User: The target is a beta/gamma crystallin from Edaphobacter modestus, possibly a single domain of it, and the binder is a nanobody.

Target sequence: MRRGSLLFLSVILLGAKQQPAHYPLPKSADITIGQPQWKQGDIDADSCRQYHLTPEQIRKQFRTYRLLSPGDVHDSYTVFQCWINGTVKVAGKTFTWESRPGNLMETNWPDGAKKMLGGKPSGELKD

Starting nanobody: QVQLVESGGGLVQAGGSLRLSCAASGFTLFIFYMHWYRQAPGKEREWVAAIRVKDGRTHYADSVKGRFTISRDNAKNTVYLQMNSLKPEDTAVYYCNVSYLDRSFTEYDYWGQGTQVTVSS

This is the structural model for those sequences.
């Protein structure tokens, strides 16, 4: 009678089922968009100069981007050396986001835990 | 986690060449960019060259375009700076820098200790 071991495996599986694929914002979310940021060097200049965000684009990213693992980011995405930071405020609580060219966003919405979200994978070139 | 070891610096006459190396270790790292910077005595550190690891795209400061070439050895996680047609104004300590994300998506910059390049007239 191996009591406990199979029950612990079941609990682990239930914990994994609590991570949704998407993290949409409610209509009531108050979005603040910061200034563009970049690292020194011109390696990403064309993509970085063109990168700007509106509140609707941020809502679309939260609605359509999916949860990524670190391996997903490494294998499928280009991490451009520029970004825009911002916040979302929902029911008096403030959460952060960081959006980059190449369809990547980091956020702690909605639970305070840092996560990486991504849109269509960028492949090797011209994403 | 990341360890950077620069080598290849030294004394060279103007018009000469040197090749700098930067070996990066820490195989759990998601290194996305590798850079060379330099700092001459009494001056601010300046960016020299960069390479994007995923696709090998390169960029250079205007002061070194056509003379310096950044490259990467895919088999050895090592970046190089080939410096040709060296001038006395290239005299500086040259630093390797990497940009990476850890498994918690925290972004880091790491710097090597630097290697001295001295170009005599």
């Amino acid at each position: 009678m191996r009591r406990g071991s199979l029950l612990f495996l079941s609990v682990i599986l239930l914990g994994a089922k609590q991570q949704p694929a998407h993290y949409p914002l409610p209509k009531s979310a108050d979005i603040t968009i910061g200034q563009p940021q970049w690292k020194q060097g011109d390696i990403d200049a064309d993509s970085c100069r063109q990168y700007h965000l509106t509140p609707e684009q941020i809502r679309k990213q939260f609605r359509t981007y999916r949860l990524l693992s670190p391996g997903d980011v490494h294998d499928s995405y280009t991490v451009f050396q520029c970004w825009i930071n911002g916040t979302v405020k929902v029911a008096g609580k403030t959460f952060t986001w960081e959006s980059r060219p190449g369809n990547l966003m980091e956020t702690n919405w909605p639970d305070g835990a840092k996560k990486m979200l991504g849109g269509k994978p960028s492949g090797e070139l011209k994403d | 986690q990341v360890q950077l070891v620069e080598s290849g610096g030294g004394l060279v006459q103007a018009g000469g060449s040197l090749r700098l190396s930067c070996a990066a270790s820490g195989f759990t790292l998601f290194i996305f960019y590798m850079h060379w910077y330099r700092q001459a005595p009494g001056k601010e550190r300046e960016w020299v060259a960069a390479i994007r690891v995923k696709d090998g795209r390169t960029h250079y400061a205007d002061s070194v375009k056509g003379r310096f070439t950044i490259s990467r050895d895919n088999a050895k996680n090592t970046v190089y700076l080939q410096m040709n047609s060296l001038k006395p104004e290239d005299t500086a300590v040259y630093y390797c820098n990497v940009s990476y994300l850890d498994r918690s998506f925290t972004e880091y910059d790491y710097w090597g200790q630097g290697t001295q390049v001295t170009v005599s007239s």

What is the site like?

Expert: It is mostly loops, with some helix and strand. Numbered sequentially along each chain, without an antibody scheme, it includes the target's nonpolar I43, P70, V79 and M116 and charged K39, D44, R100 and K114. All structures and binding outcomes here are computed, and none has been checked by experiment.

User: What about the binder edits F32I in CDR1 and F105W in CDR3? F32 rests on target V79, and F105 on target S69, P70 and M116.

Expert: Predicted binding is improved, so this candidate becomes the parent, the design that further edits build on. I32 keeps its contact, while W105 adds target V73, K114 and K115. The larger ring probably covers this patch better, though neither edit is tested alone.

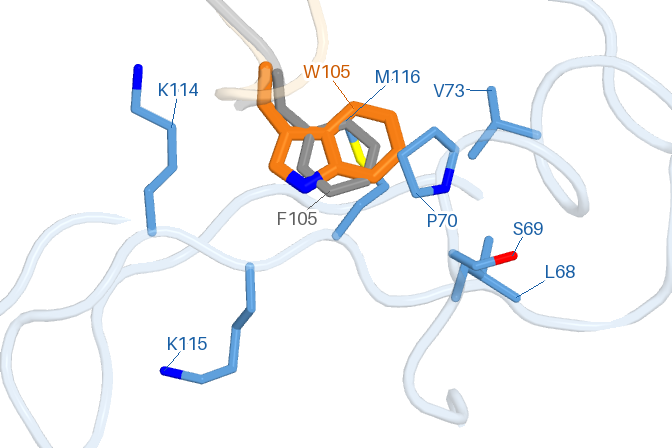
F105W beside target P70, V73, K114 and M116, with the old side chain gray, the new one orange and target residues blue. These views use one predicted model apiece and draw its polar contacts as dashes; the text follows the consensus of the predictions, so the two can differ.

User: And I32L, D55E, S104T and D109E? I32 meets target V79, D55 and S104 graze target L125 and K114 respectively, and D109 pairs with target K39.

Expert: Predicted binding is essentially unchanged, and the parent stays. L32 and T104 behave like their predecessors. E55 gains a hydrogen bond to target T78 while E109 loses the salt bridge, so the effects may cancel.

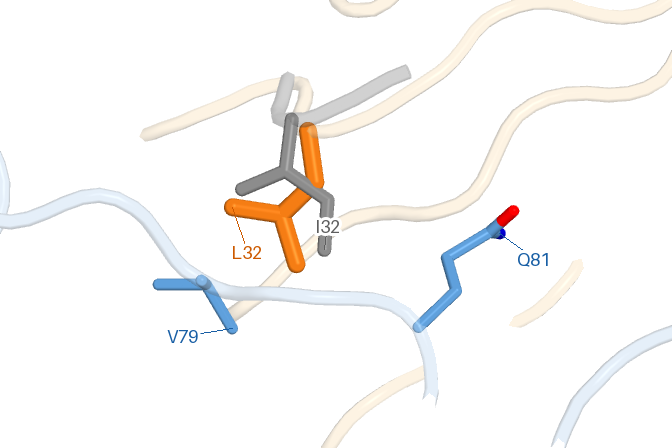
I32L beside target V79 and Q81.

User: How do L29A, F30S, Y33R and H59R fare? On the target, L29 brushes P70, F30 now covers V73 and H74, Y33 meets I43 and Q81, and H59 meets D42 and I43.

Expert: Predicted affinity falls, so the edits are dropped. R33 forms salt bridges with target D42 and D44, and R59 with target D46, but R59 also approaches the target's positive R49. That repulsion and the lost packing at binder position 30 may outweigh the gains.

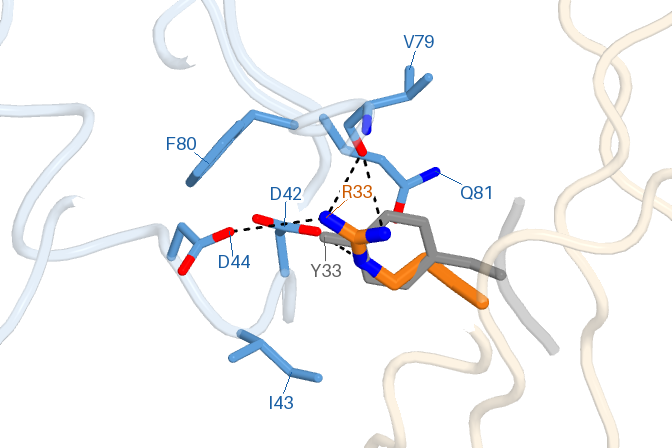
Y33R among target D42, D44, V79 and Q81.

User: What about F30T, Y33Q, R57Y and W105H? Binder F30, Y33 and W105 pack as described, and R57 has no stable partner.

Expert: The modelled interaction gets much weaker. No reliable pose emerges, so contacts cannot explain the result, although replacing three large aromatic side chains plausibly removes too much packing.

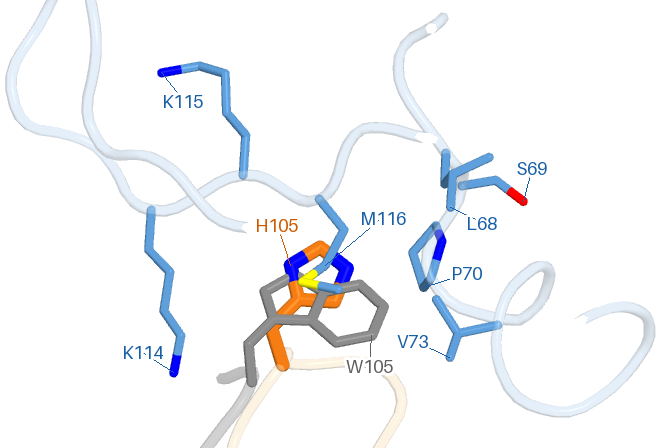
W105H beside target P70, V73, K114 and M116.

User: And F30L, Y33R, T58D and S104T? F30 and Y33 lie against target H74 and Q81 respectively, T58 has no lasting contact, and S104 skims target K114.

Expert: Predicted binding is greatly reduced, again without a trustworthy pose. Like the previous two candidates, this one lacks binder F30, which suggests that its ring matters but does not isolate it.

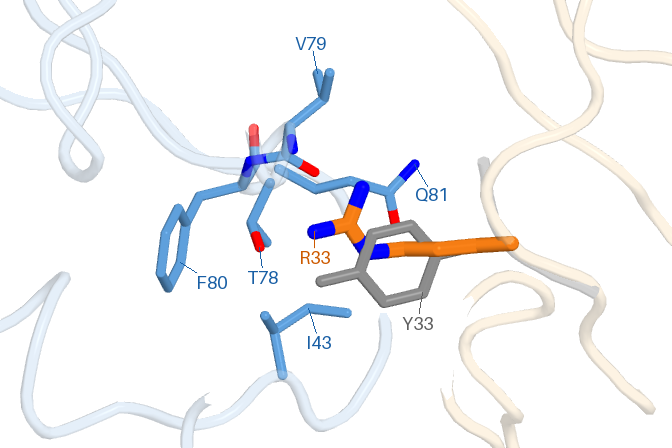
Y33R, laid onto the parent's pose, near target I43, V79 and Q81.

User: What happens with Y33R, Y100V, L101F and S104D? Y33 sits on target I43 and Q81, binder Y100 has no steady contact, and L101 and S104 just reach target V73 and K114.

Expert: Predicted affinity rises, making this the parent. R33 forms a salt bridge with target D44 and hydrogen bonds to target Q81 and the V79 backbone. F101 also settles against V79, while V100 and D104 add no contacts. Charge pairing and extra nonpolar packing may both contribute.

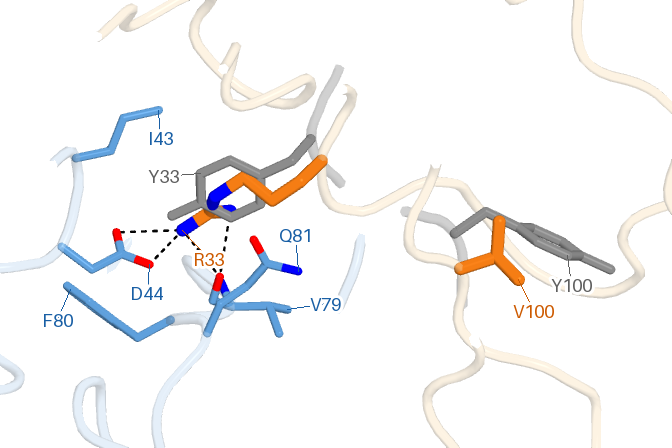
Y33R and Y100V with target D44, V79 and Q81.

User: How about A50G, R52S and R57Y in CDR2? All three old residues touch target I43, A50 only lightly, and R52 also lies on target T78 and pairs with D44.

Expert: Predicted affinity decreases sharply. G50 and Y57 hold no stable contacts, and S52 only grazes target T78. Serine supplies neither arginine's reach nor its charge, a likely part of the loss.

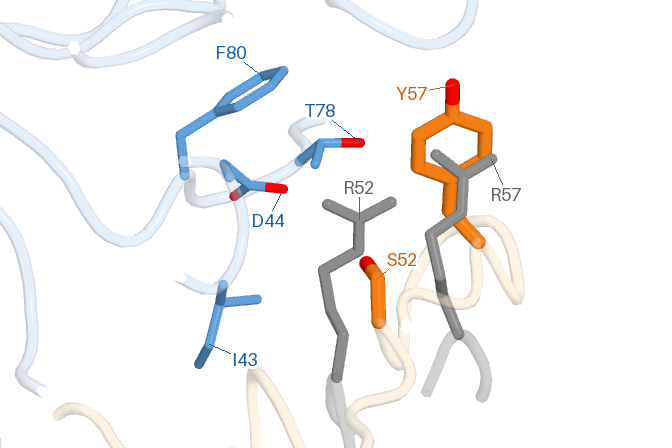
R52S and R57Y near target I43, D44 and T78.

User: And I32F, R33A, D104S and W105L? On the target, I32 meets V79, R33 pairs with D44, D104 brushes K114, and W105 covers the patch around P70.

Expert: This candidate's modelled interaction gets much weaker. A33 loses the salt bridge and hydrogen bonds, and L105 retains only target P70 and M116. New contacts from F32 to target Q81 and from the S104 backbone to target K114 apparently cannot compensate.

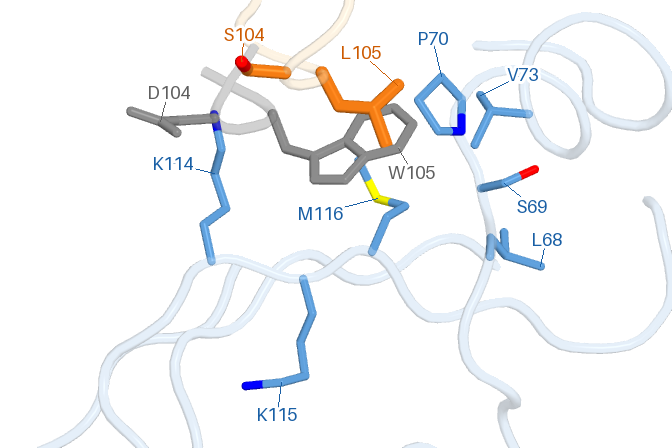
W105L and D104S beside target P70, K114 and M116.

User: What do R33H and R52M do? Both arginines pair with target D44.

Expert: Predicted binding is reduced. H33 still contacts target V79 and Q81, and M52 still rests on target I43, but both salt bridges vanish. Binder R57 takes up D44, seemingly an incomplete substitute.

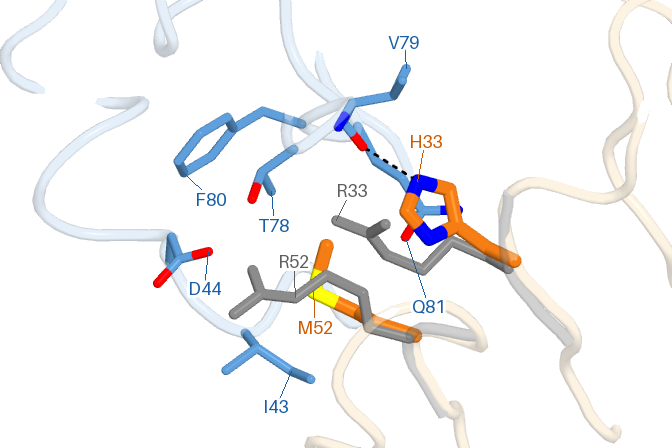
R33H and R52M around target I43, D44 and V79.

User: What about L29Y, R52F and E107Q? L29 rests on target P70, R52 spans target I43, D44 and T78, and E107 pairs with target K39 and R100 and hydrogen-bonds to Q81.

Expert: Predicted affinity falls steeply, and the pose shifts. Y29 loses its contact, F52 lies on target I43 and L125, and Q107 hydrogen-bonds to target Q81 and R100. Losing salt bridges from two loops is a plausible cause.

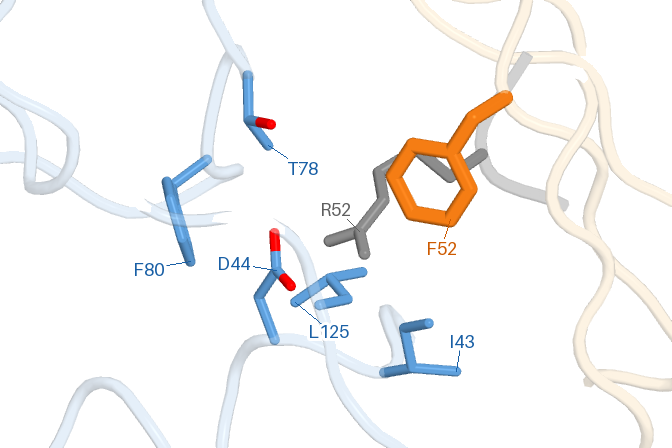
R52F near target I43, D44 and L125.

User: And the reversions R33Y and D104S? R33 engages target D44, V79 and Q81, while D104 hardly reaches target K114.

Expert: The modelled interaction gets weaker. Y33 returns to target I43 and Q81 without arginine's polar bonds, and S104 stays peripheral. The contacts point to position 33, though D104's charge could also matter.

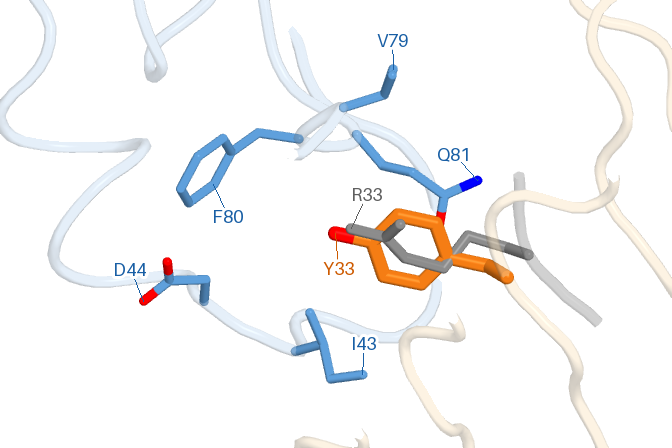
R33Y beside target I43, D44 and Q81.

User: How do L29Y, R52Y, H59V and S99R fare? The old residues' target partners include P70, D44, I43 and Q81, respectively.

Expert: Predicted binding is greatly reduced. With no dependable pose the cause is unclear, but the result matches the other candidates that replace binder R52.

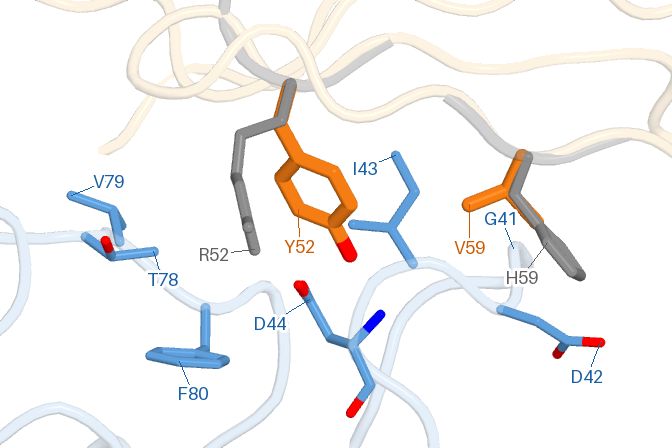
R52Y and H59V, laid onto the parent's pose, near target D42, I43 and D44.

User: What about V53T and S99V? V53 has no regular partner, and S99 hydrogen-bonds to target Q81.

Expert: Predicted affinity increases, and both edits carry forward. V99 packs against target Q81, T53 lightly touches target L125 and K126, and binder K54 gains a hydrogen bond to the target's Y77 backbone. A snugger fit in either loop could be responsible.

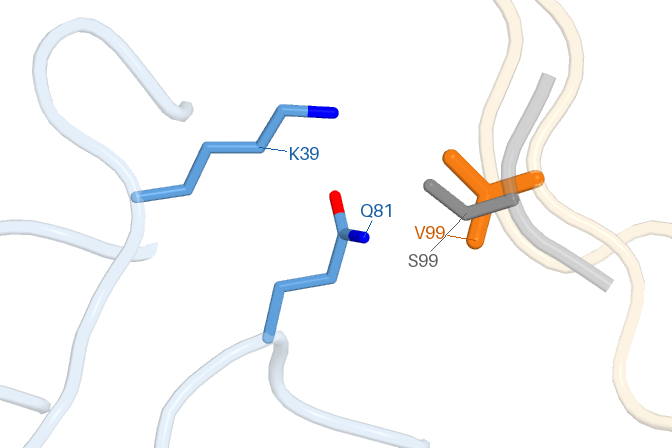
S99V with target K39 and Q81.

User: And L29G, T106D and D109E? L29 sits on target P70, T106 hydrogen-bonds to target K114, and D109 pairs with target K39.

Expert: The modelled interaction gets stronger, giving a new parent. D106 forms a salt bridge with target K114, which also gains contacts from binder W105 and the D104 backbone. This cluster probably outweighs the packing lost at G29 and the salt bridge lost at E109.

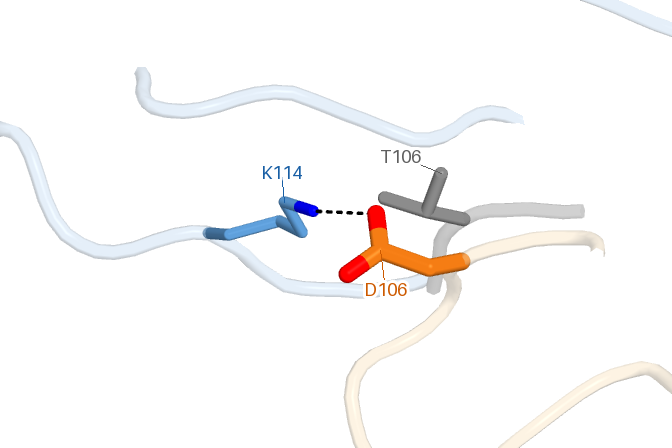
T106D beside target K114.

User: What happens with R33Q and F101L? R33 engages target D44, V79 and Q81, and F101 lies against target V79 and M116.

Expert: Predicted binding is about the same, so the parent is kept. Q33 retains only the packing on target Q81, and L101 merely skims target V73 and V79. The contacts do not explain why these losses are tolerated.

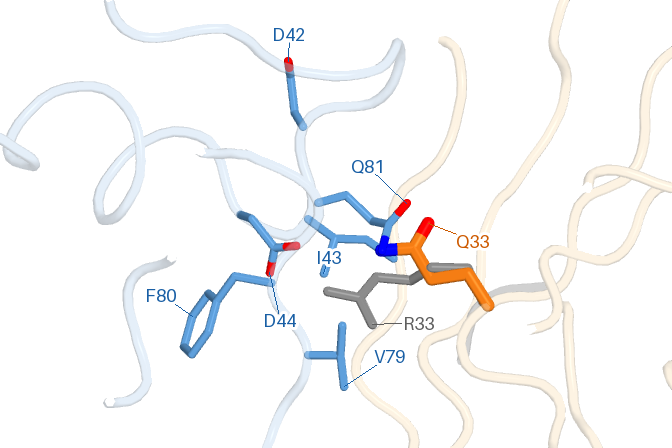
R33Q near target D44, V79 and Q81.

User: And F30H, R33Y, I51V and R52N? F30 covers target V73 and H74, both arginines pair with target D44, and I51 grazes target I43.

Expert: Predicted affinity decreases greatly. H30 hydrogen-bonds to target H74 but leaves V73, V51 loses its contact, and N52 scarcely reaches the target. Binder Y33 and R57 engage target D44, yet probably cannot make up for the two arginines and the lost packing.

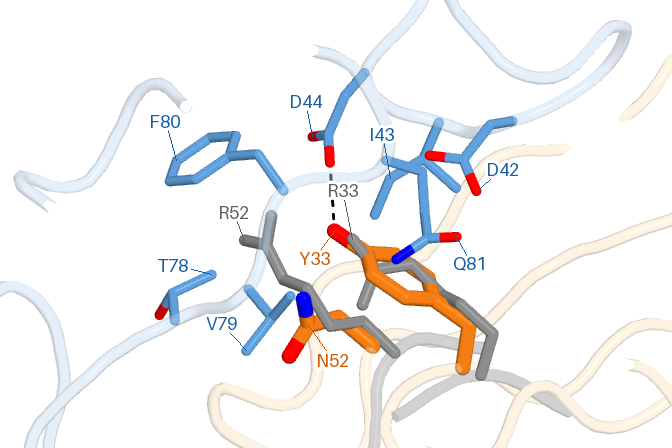
R33Y and R52N among target I43, D44, T78 and Q81.

User: Which design comes out best overall?

Expert: The current parent, carrying L29G, F32I, Y33R, V53T, S99V, Y100V, L101F, S104D, F105W, T106D and D109E. Its predicted binding is greatly improved over the start.

Final sequence: QVQLVESGGGLVQAGGSLRLSCAASGFTGFIIRMHWYRQAPGKEREWVAAIRTKDGRTHYADSVKGRFTISRDNAKNTVYLQMNSLKPEDTAVYYCNVVVFDRDWDEYEYWGQGTQVTVSS

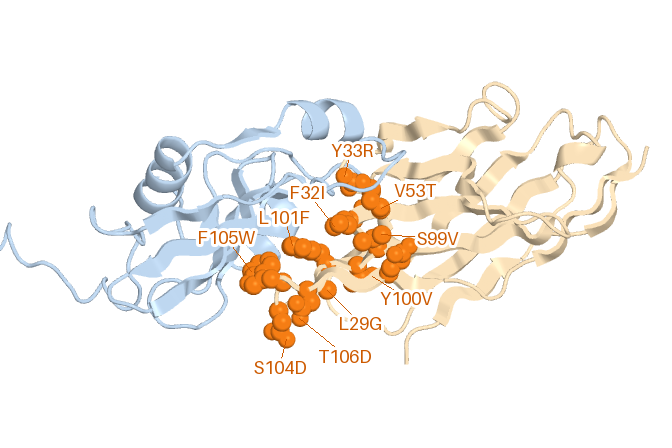
The final complex, with the target pale blue, the binder pale orange and side chains that differ from the start as orange spheres.

User: What does this target want from a binder?

Expert: The predictions favor aromatic packing combined with matched charges, although the edits come in groups, so individual roles are inferred. Binder W105 covers the target patch around P70 and M116, and F30 covers target V73 and H74. Isoleucine, or apparently leucine, at position 32 suits target V79.

Binder R52 both packs on target I43 and T78 and pairs with D44. Arginine also suits position 33, though glutamine is tolerated alongside F101L. Acidic side chains at binder 106 and 107 meet target K114 and R100, while binder K54 hydrogen-bonds to the target backbone.

The predictions disfavor candidates that replace R52, shrink the rings at binder 30 or 105, or remove several of these contacts at once. Extra salt bridges do not appear to guarantee a gain when they come with lost packing or a like charge nearby.